Interface variants of a minibinder designed against quinol monooxygenase YgiN

The starting design was an 84-residue minibinder modelled with two helices lying against the quinol monooxygenase YgiN from Pseudomonadota. All structures and effects on binding described here were computed, not measured.

Target sequence: MLFTIATIKAKAGSEAEFEAAAQELAKAVNANEPGCLQYVLCKGEEPSTFVFVESYKDAEAVEAHRKSDHFRTLGRAMGAFMDGPPSIQRLTAA

Starting design: SQQEQQHQREVEDLEQQLANAKENYEDMEIWLDVFQDSLKGEEGASGGLIAKERRIIAETYAAMAKTQAKIDRLAVALAAKRAQ

Structure prediction before any mutation:
């Protein structure tokens, strides 16, 4: 089981727009990726900060996520409201 | 042996760190393209909005440079570990 923690800072003043776009992405992932076991948008402790908490059954599921049309399309829509690229932490279950 | 198993775990750890760093670099290339498209979509916008997007692009390049340096260090470390 593989985990990804993606921390994203939204542009100040665009937090609501970022959150709406990020929730559409999460909805699409949960509906279309059977190998994705968890894909949850969380609010971070710092202002304008959001965290995706993600888990996948294996490396093939991670690659399917990265290749998906919904990730490419909805991720790009979300990008308009981002203050930089995500900070990514990749973890393996202990 | 325990020594051989420890060496193999250290090699596999470096391999995983290198793969992760390469994937992070590739992801940042995607986001760089997204931010560059966002800048094009702001033609006629205020100078403040354009300057902010240019800063985000510059910071993305800086993060990519840091990640490339990490990739280079990990590649050297992995080669050295494999030679042991």
């Amino acid at each position: 089981m593989l985990f990804t923690i993606a921390t994203i800072k939204a542009k100040a003043g665009s937090e609501a727009e970022f959150e709406a776009a990020a929730q559409e992405l999460a909805k699409a992932v949960n509906a279309n990726e059977p190998g994705c076991l968890q894909y949850v948008l969380c609010k971070g402790e710092e202002p304008s900060t959001f965290v995706f908490v993600e888990s996948y059954k294996d490396a093939e599921a991670v690659e399917a996520h990265r290749k998906s049309d919904h990730f490419r399309t909805l991720g790009r829509a979300m990008g308009a409201f981002m203050d930089g690229p995500p900070s990514i932490q990749r973890l393996t279950a202990a | 042996s325990q020594q051989e198993q420890q060496h193999q775990r250290e090699v596999e750890d470096l391999e995983q760190q290198l793969a992760n760093a390469k994937e992070n670099y590739e992801d940042m290339e995607i986001w760089l393209d997204v931010f560059q498209d966002s800048l094009k979509g702001e033609e006629g916008a205020s100078g403040g909005l354009i300057a902010k997007e240019r800063r985000i692009i510059a910071e993305t390049y800086a993060a990519m440079a840091k990640t490339q340096a990490k990739i280079d260090r990990l590649a050297v470390a992995l080669a050295a570990k494999r030679a042991q």

Helix 1 supplied most of the interface. Binder Trp31 and Phe35 covered a largely nonpolar patch around target Met82 and Pro85, while acidic side chains along the helix paired with target Arg66, Arg76 and Arg90. Helix 2 lay against the target loops bearing Lys11 and Asp83. Each variant was made from, and compared with, the best design up to that point, termed the parent.

(1) I30F replaced binder Ile30, a helix 1 residue with no consistent target contact. The variant was predicted to bind better and became the parent. Phe30 rested against target Phe71 and Arg72, although binder Thr60 left target Pro85. The larger ring probably reached a helical surface that isoleucine could not, where both an aromatic neighbour and an arginine offered suitable partners.

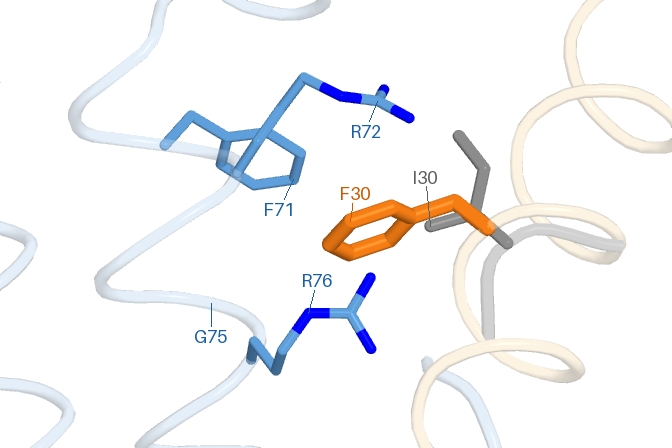
The I30F site with target Phe71, Arg72, Gly75 and Arg76, showing the old side chain in gray, the new one in orange and target residues in blue. Each close-up shows one of several predicted models, with close polar atoms joined by dashes; the description keeps to bonds found in a majority of the models.

(2) G44N altered a binder loop glycine that lay clear of the target. Predicted binding was essentially unchanged, and the parent was kept. Asn44 also found no partner, consistent with a position outside the interface.

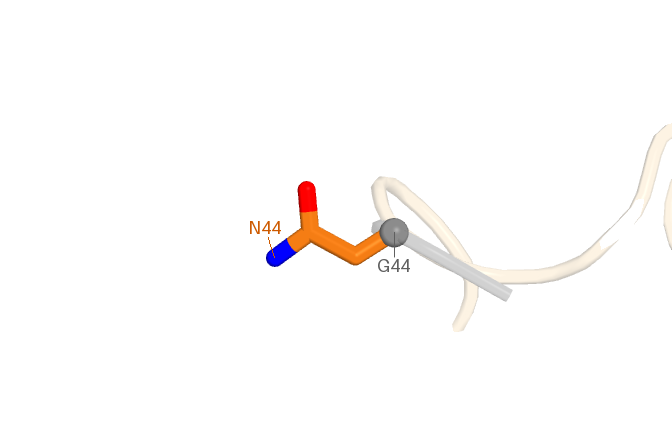
The G44N site, with no target residue near enough to be drawn.

(3) D37E lengthened binder Asp37, which formed a salt bridge with target Arg76. This variant was predicted to bind about as well as the parent and was not retained. Glu37 only grazed the arginine, suggesting that the original bridge contributed little.

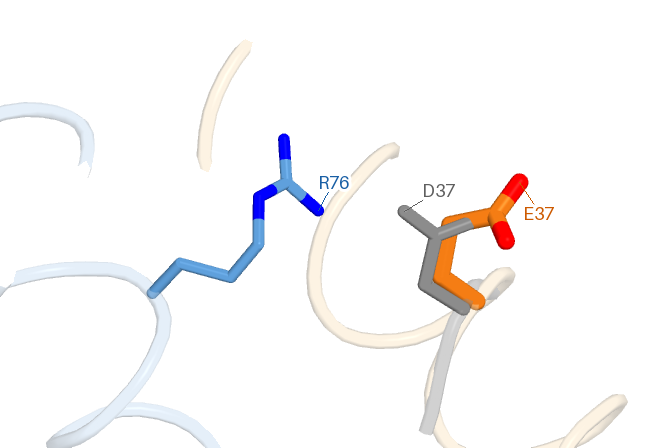
The D37E site beside target Arg76.

(4) W31I/D33W/F35Q/S38F changed four helix 1 residues. Binder Trp31 had covered target Gly75, Met78, Met82, Pro85 and Pro86, and binder Phe35 had covered target Met82, Gly84 and Pro85. Binder Asp33 had paired with target Arg76, while binder Ser38 skimmed target Ala80. The combination was predicted to bind far worse and was discarded. Ile31 retained only target Met82 and Pro86, and Gln35 scarcely reached the target loop. Trp33 and Phe38 lay against target Arg76 and Ala80, respectively. Reduced aromatic coverage of the nonpolar patch was a likely cause, although no mutation was isolated.

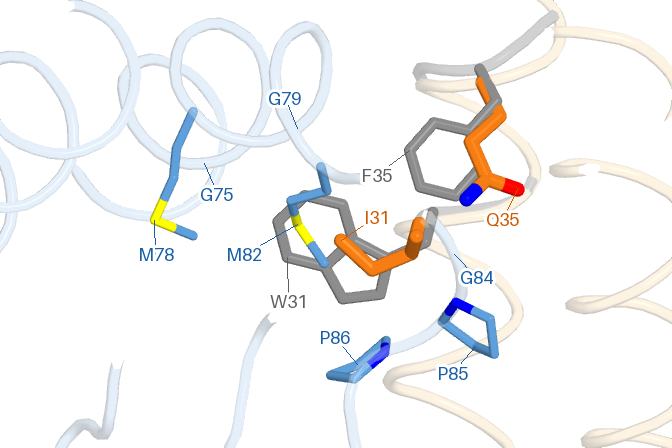
W31I and F35Q with target Gly75, Met78, Gly79, Met82, Gly84, Pro85 and Pro86.

(5) F30D put a carboxylate in place of the binder ring that contacted target Phe71 and Arg72. The variant was predicted to bind worse, so Phe30 stayed. Asp30 made only marginal contact with target Arg66, and the bridge from binder Asp33 to target Arg76 disappeared. As with isoleucine, the shorter side chain apparently could not supply the packing of the ring.

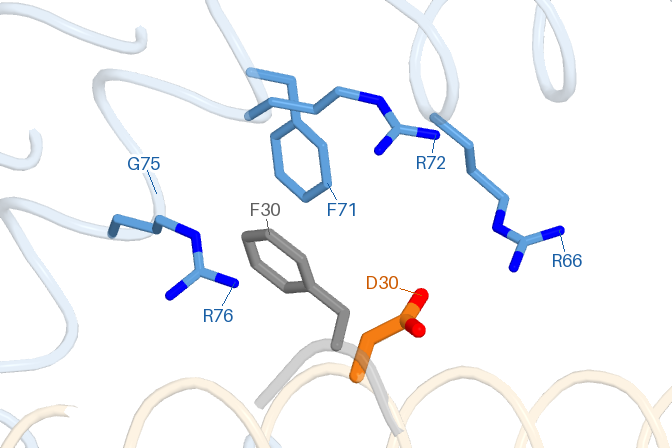
The F30D site with target Arg66, Phe71, Arg72, Gly75 and Arg76.

(6) Binder Phe35, which sat on target Met82, Gly84 and Pro85, was changed alone in F35D. The resulting design was predicted to bind far worse and was dropped. Asp35 held no stable contact, and binder Ile56 lost its packing against target Asp83. A short, charged group was presumably a poor match for methionine, proline and the flat backbone at glycine. Loss of the same ring may also have contributed to the outcome of variant 4.

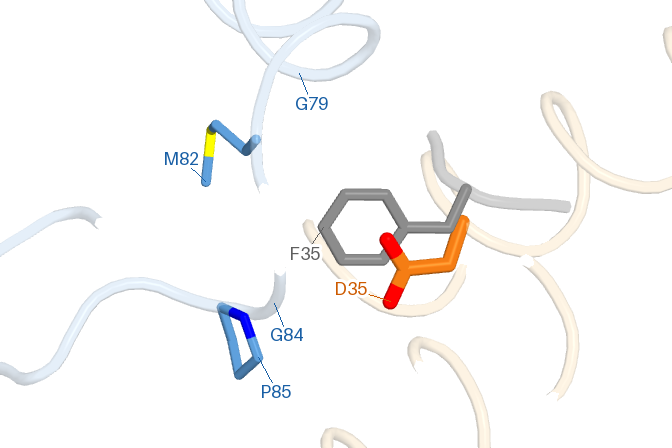
The F35D site with target Gly79, Met82, Gly84 and Pro85.

(7) E42D shortened a binder loop glutamate that brushed target Lys11. No appreciable change in binding was predicted, and the parent remained. Asp42 was out of contact, implying that the glancing approach to the lysine had mattered little.

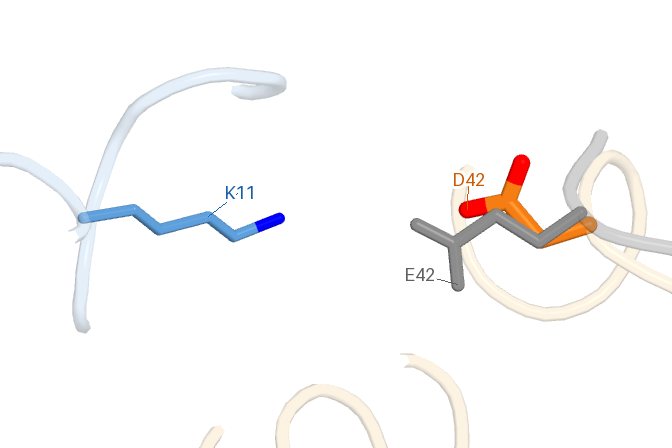
The E42D site and target Lys11.

(8) E26W exchanged binder Glu26, a helix 1 salt-bridge partner of target Arg66, for tryptophan. Predicted to bind better, this variant became the parent. Trp26 lay against the same arginine, and binder Glu23 switched its salt bridge from target Arg90 to Arg66 while packing against target Val62 and Arg90. Binder Asp27 lost its bridge to target Arg66, and binder Trp31 left target Pro85. A broad indole can interact favorably with arginine, but the rearrangement around it may also have contributed.

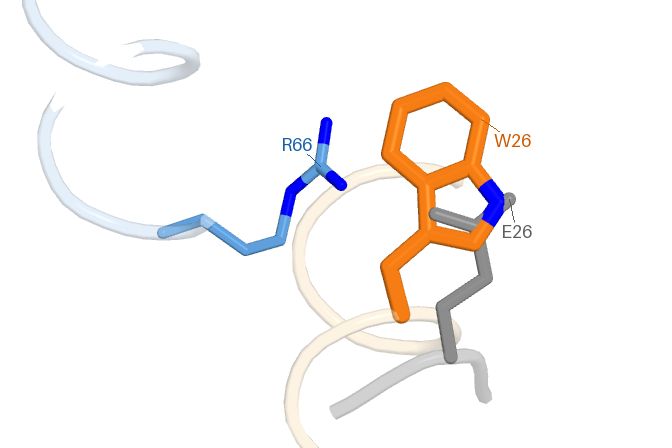
The E26W site beside target Arg66.

(9) S38L enlarged binder Ser38, which had no persistent target contact in this parent. The two designs were predicted to bind similarly, and the mutation was not adopted at this step. Leu38 reached target Gly79 and Ala80, while binder Trp31 lost a contact with target Phe71. The added packing was perhaps too peripheral to matter, or was offset by that loss.

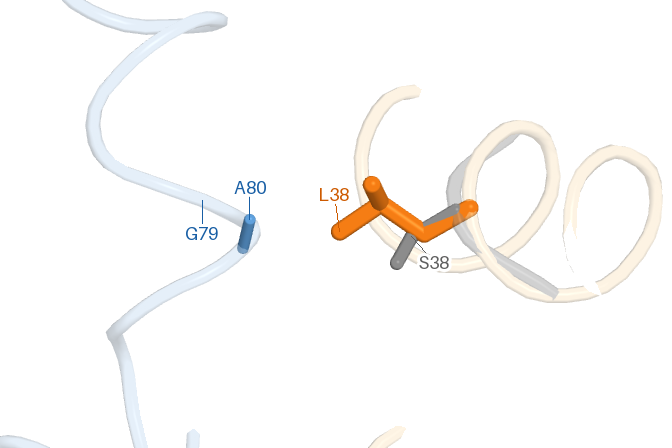
The S38L site with target Gly79 and Ala80.

(10) E23L/W26E/S38L/K52Q involved both helices. Binder Glu23 had contacted target Val62, Arg66 and Arg90, and binder Trp26 had rested on target Arg66. Binder Ser38 had no steady partner, and binder Lys52 only just reached target Lys11. The variant was predicted to bind better, and all four mutations were carried forward. Leu23, Leu38 and Gln52 packed against target Arg90, Ala80 and Lys11, respectively. Binder Glu26 and Asp27 again paired with target Arg66, and binder Trp31 regained target Pro85. Leucine may have suited the aliphatic stem of the arginine, and glutamine may have relieved repulsion between lysines. No single mutation could be credited, particularly as S38L alone had been neutral and W26E reversed an earlier gain.

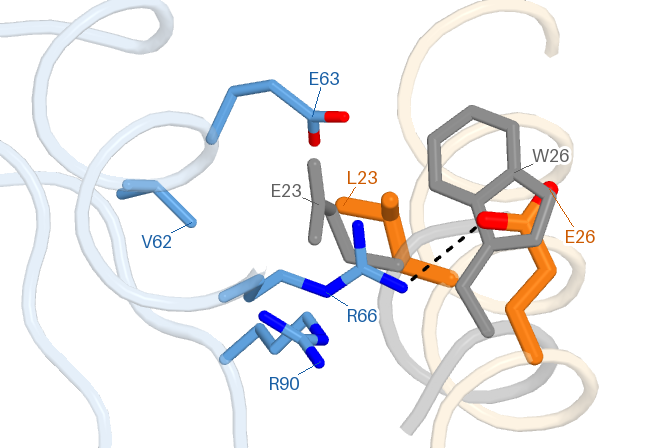
E23L and W26E with target Val62, Glu63, Arg66 and Arg90.

(11) V11I modified binder Val11, on a stretch of helix 1 that did not engage the target. Binding was predicted to stay about the same, and valine was kept. Ile11 likewise made no contact, so its extra carbon probably had no target surface to cover.

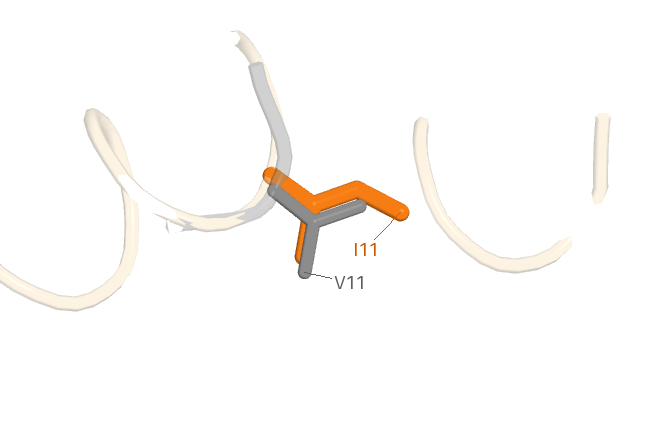
The V11I site, with no target residue within drawing range.

(12) In N20R/N24M/D33H/R55L, both replaced binder asparagines had contacted target Arg90, with Asn24 forming a hydrogen bond to it and also touching target Ile88. Binder Asp33 and Arg55 had formed salt bridges with target Arg76 and Asp83. This set was predicted to bind far worse and was rejected. Arg20 and Met24 made only faint contacts, His33 and Leu55 made no lasting ones, and binder Trp31 left target Met78. The cost may have come from losing several polar interactions together or from placing an arginine near target Arg90, but these effects were not separated.

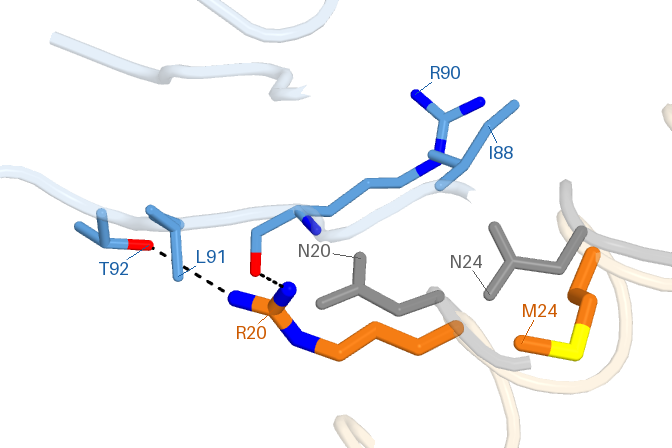
N24M and N20R with target Ile88, Arg90, Leu91 and Thr92.

(13) E26D shortened binder Glu26, which was paired with target Arg66. The variant was predicted to bind comparably and did not replace the parent. Asp26 hardly reached the arginine. The neighbouring binder Asp27, which bridged to the same residue, may have made the loss tolerable.

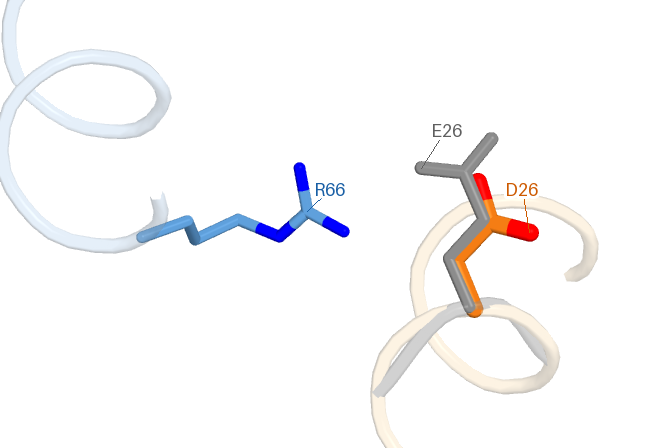
The E26D site beside target Arg66.

(14) N24Q/V34S/Q52E/I56R changed two residues in each helix. Binder Asn24 had contacted target Ile88 and Arg90, while binder Val34, Gln52 and Ile56 had lain against target Arg76, Lys11 and Asp83, respectively. The design was predicted to bind far worse, and the parent stood. Gln24 lacked the hydrogen bond to target Arg90, whereas Ser34 still touched target Arg76. Arg56 gained hydrogen bonds to the backbone of target Gly79 and Met82 but approached target Lys11, and Glu52 sat near target Asp83. The two like-charge pairings plausibly outweighed the new bonds, although the share of each mutation was unknown.

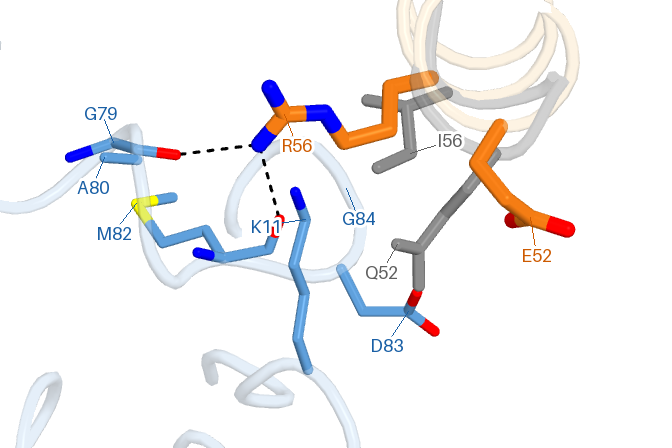
I56R and Q52E with target Lys11, Gly79, Ala80, Met82, Asp83 and Gly84.

(15) E53W replaced binder Glu53 in helix 2, a salt-bridge partner of target Lys11. The prediction showed little difference in binding, and glutamate was retained. Trp53 leaned on target Lys11 and Ala80, and binder Gln52 gained a hydrogen bond to that lysine. These contacts seemed roughly to balance the lost charge pair.

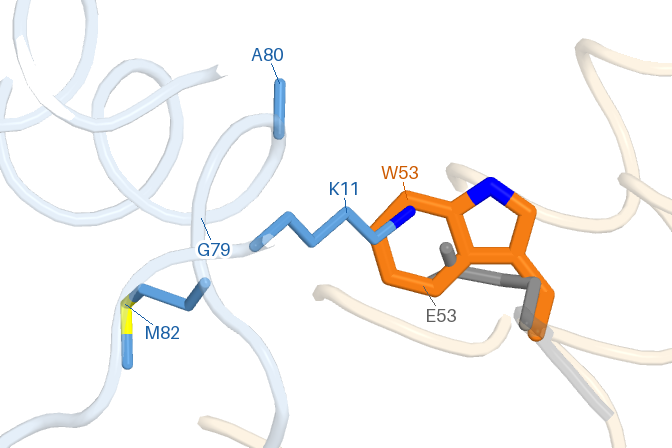
The E53W site with target Lys11, Gly79, Ala80 and Met82.

(16) N24L removed the amide of binder Asn24, which touched target Ile88 and hydrogen-bonded to target Arg90. The variant was predicted to bind much like the parent and was set aside. Leu24 kept the isoleucine contact without the hydrogen bond, and binder Met28 took over from Trp31 at target Pro85. The bond therefore appeared dispensable when nonpolar packing was preserved.

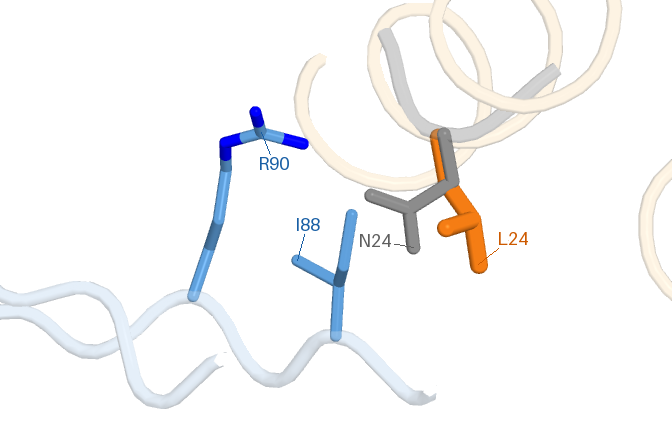
The N24L site with target Ile88 and Arg90.

(17) D33E extended binder Asp33, which bridged to target Arg76. Predicted binding remained level, leaving the parent in place. Glu33 had no regular partner, suggesting that this bridge, like the one from binder Asp37, was individually expendable.

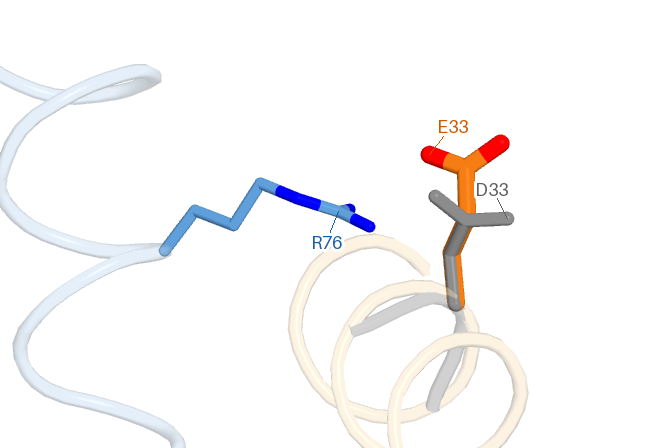
The D33E site beside target Arg76.

(18) R55A truncated binder Arg55, the helix 2 residue paired with target Asp83. The variant was predicted to bind neither clearly better nor worse and was not kept. Ala55 did not reach the target, while binder Glu59 exchanged its proximity to target Asp83 for contact with target Pro85. Reduced repulsion between the two acids may have compensated for the missing bridge.

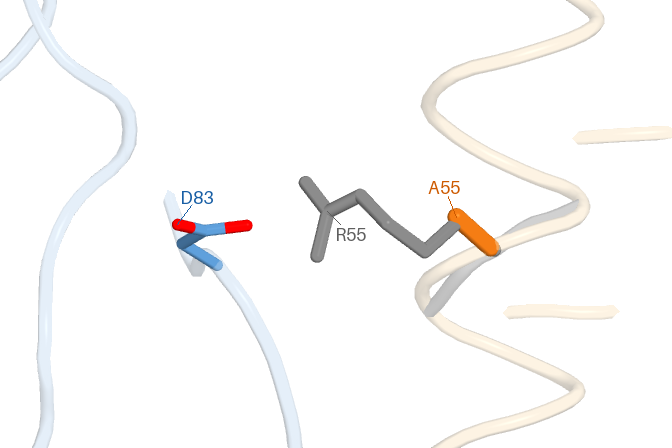
The R55A site beside target Asp83.

(19) W31F placed a smaller ring at binder Trp31, which spanned target Gly75, Met78, Met82, Pro85 and Pro86. The variant was predicted to bind about equally well, and tryptophan stayed. Phe31 retained target Met82 and Pro86, while binder Phe30 picked up target Gly75 and binder Asn24 hydrogen-bonded to the backbone of target Ile88. These adjustments may have made up for the smaller footprint. Ile31 had kept the same two contacts in variant 4, so the contacts at this position alone did not explain that variant's large decline.

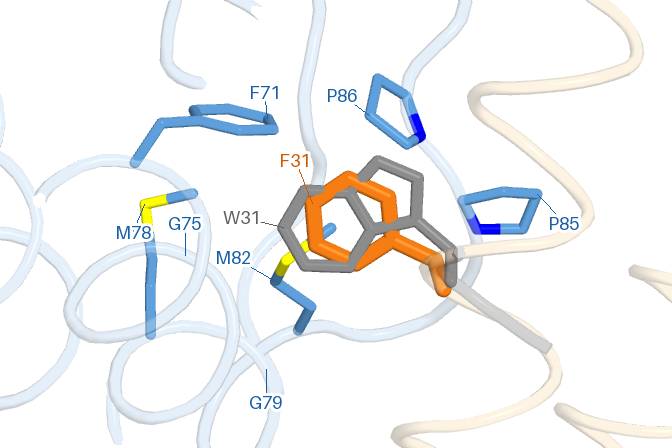
The W31F site with target Phe71, Gly75, Met78, Gly79, Met82, Pro85 and Pro86.

The best design overall was variant 10, which differed from the start by E23L/I30F/S38L/K52Q. It was predicted to bind far better than the starting design, and its interface was modelled with confidence.

Final design: SQQEQQHQREVEDLEQQLANAKLNYEDMEFWLDVFQDLLKGEEGASGGLIAQERRIIAETYAAMAKTQAKIDRLAVALAAKRAQ

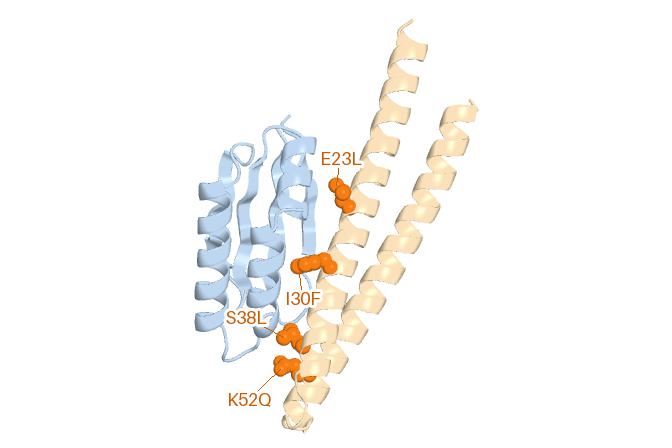
The final complex, with the target in pale blue, the binder in pale orange and side chains that differ from the start as orange spheres.

The predictions favored an interface carried by aromatic residues on binder helix 1: Phe30 against target Phe71 and Arg72, Phe35 against target Met82, Gly84 and Pro85, and either tryptophan or phenylalanine at position 31. Around this core, the preferred design placed binder Asp27 between target Arg66 and Arg90 and carried binder Leu23, Leu38 and Gln52, which were supported only as part of a combination. Binder position 26 accommodated an acid or tryptophan against target Arg66, with tryptophan ahead in the one direct comparison. Polar contacts at binder positions 24, 33, 37, 53 and 55 could each be given up with little predicted effect. The predictions disfavored aspartate in place of the rings at positions 30 and 35, as well as combinations that removed several polar contacts at once or set like charges beside target Lys11 and Asp83.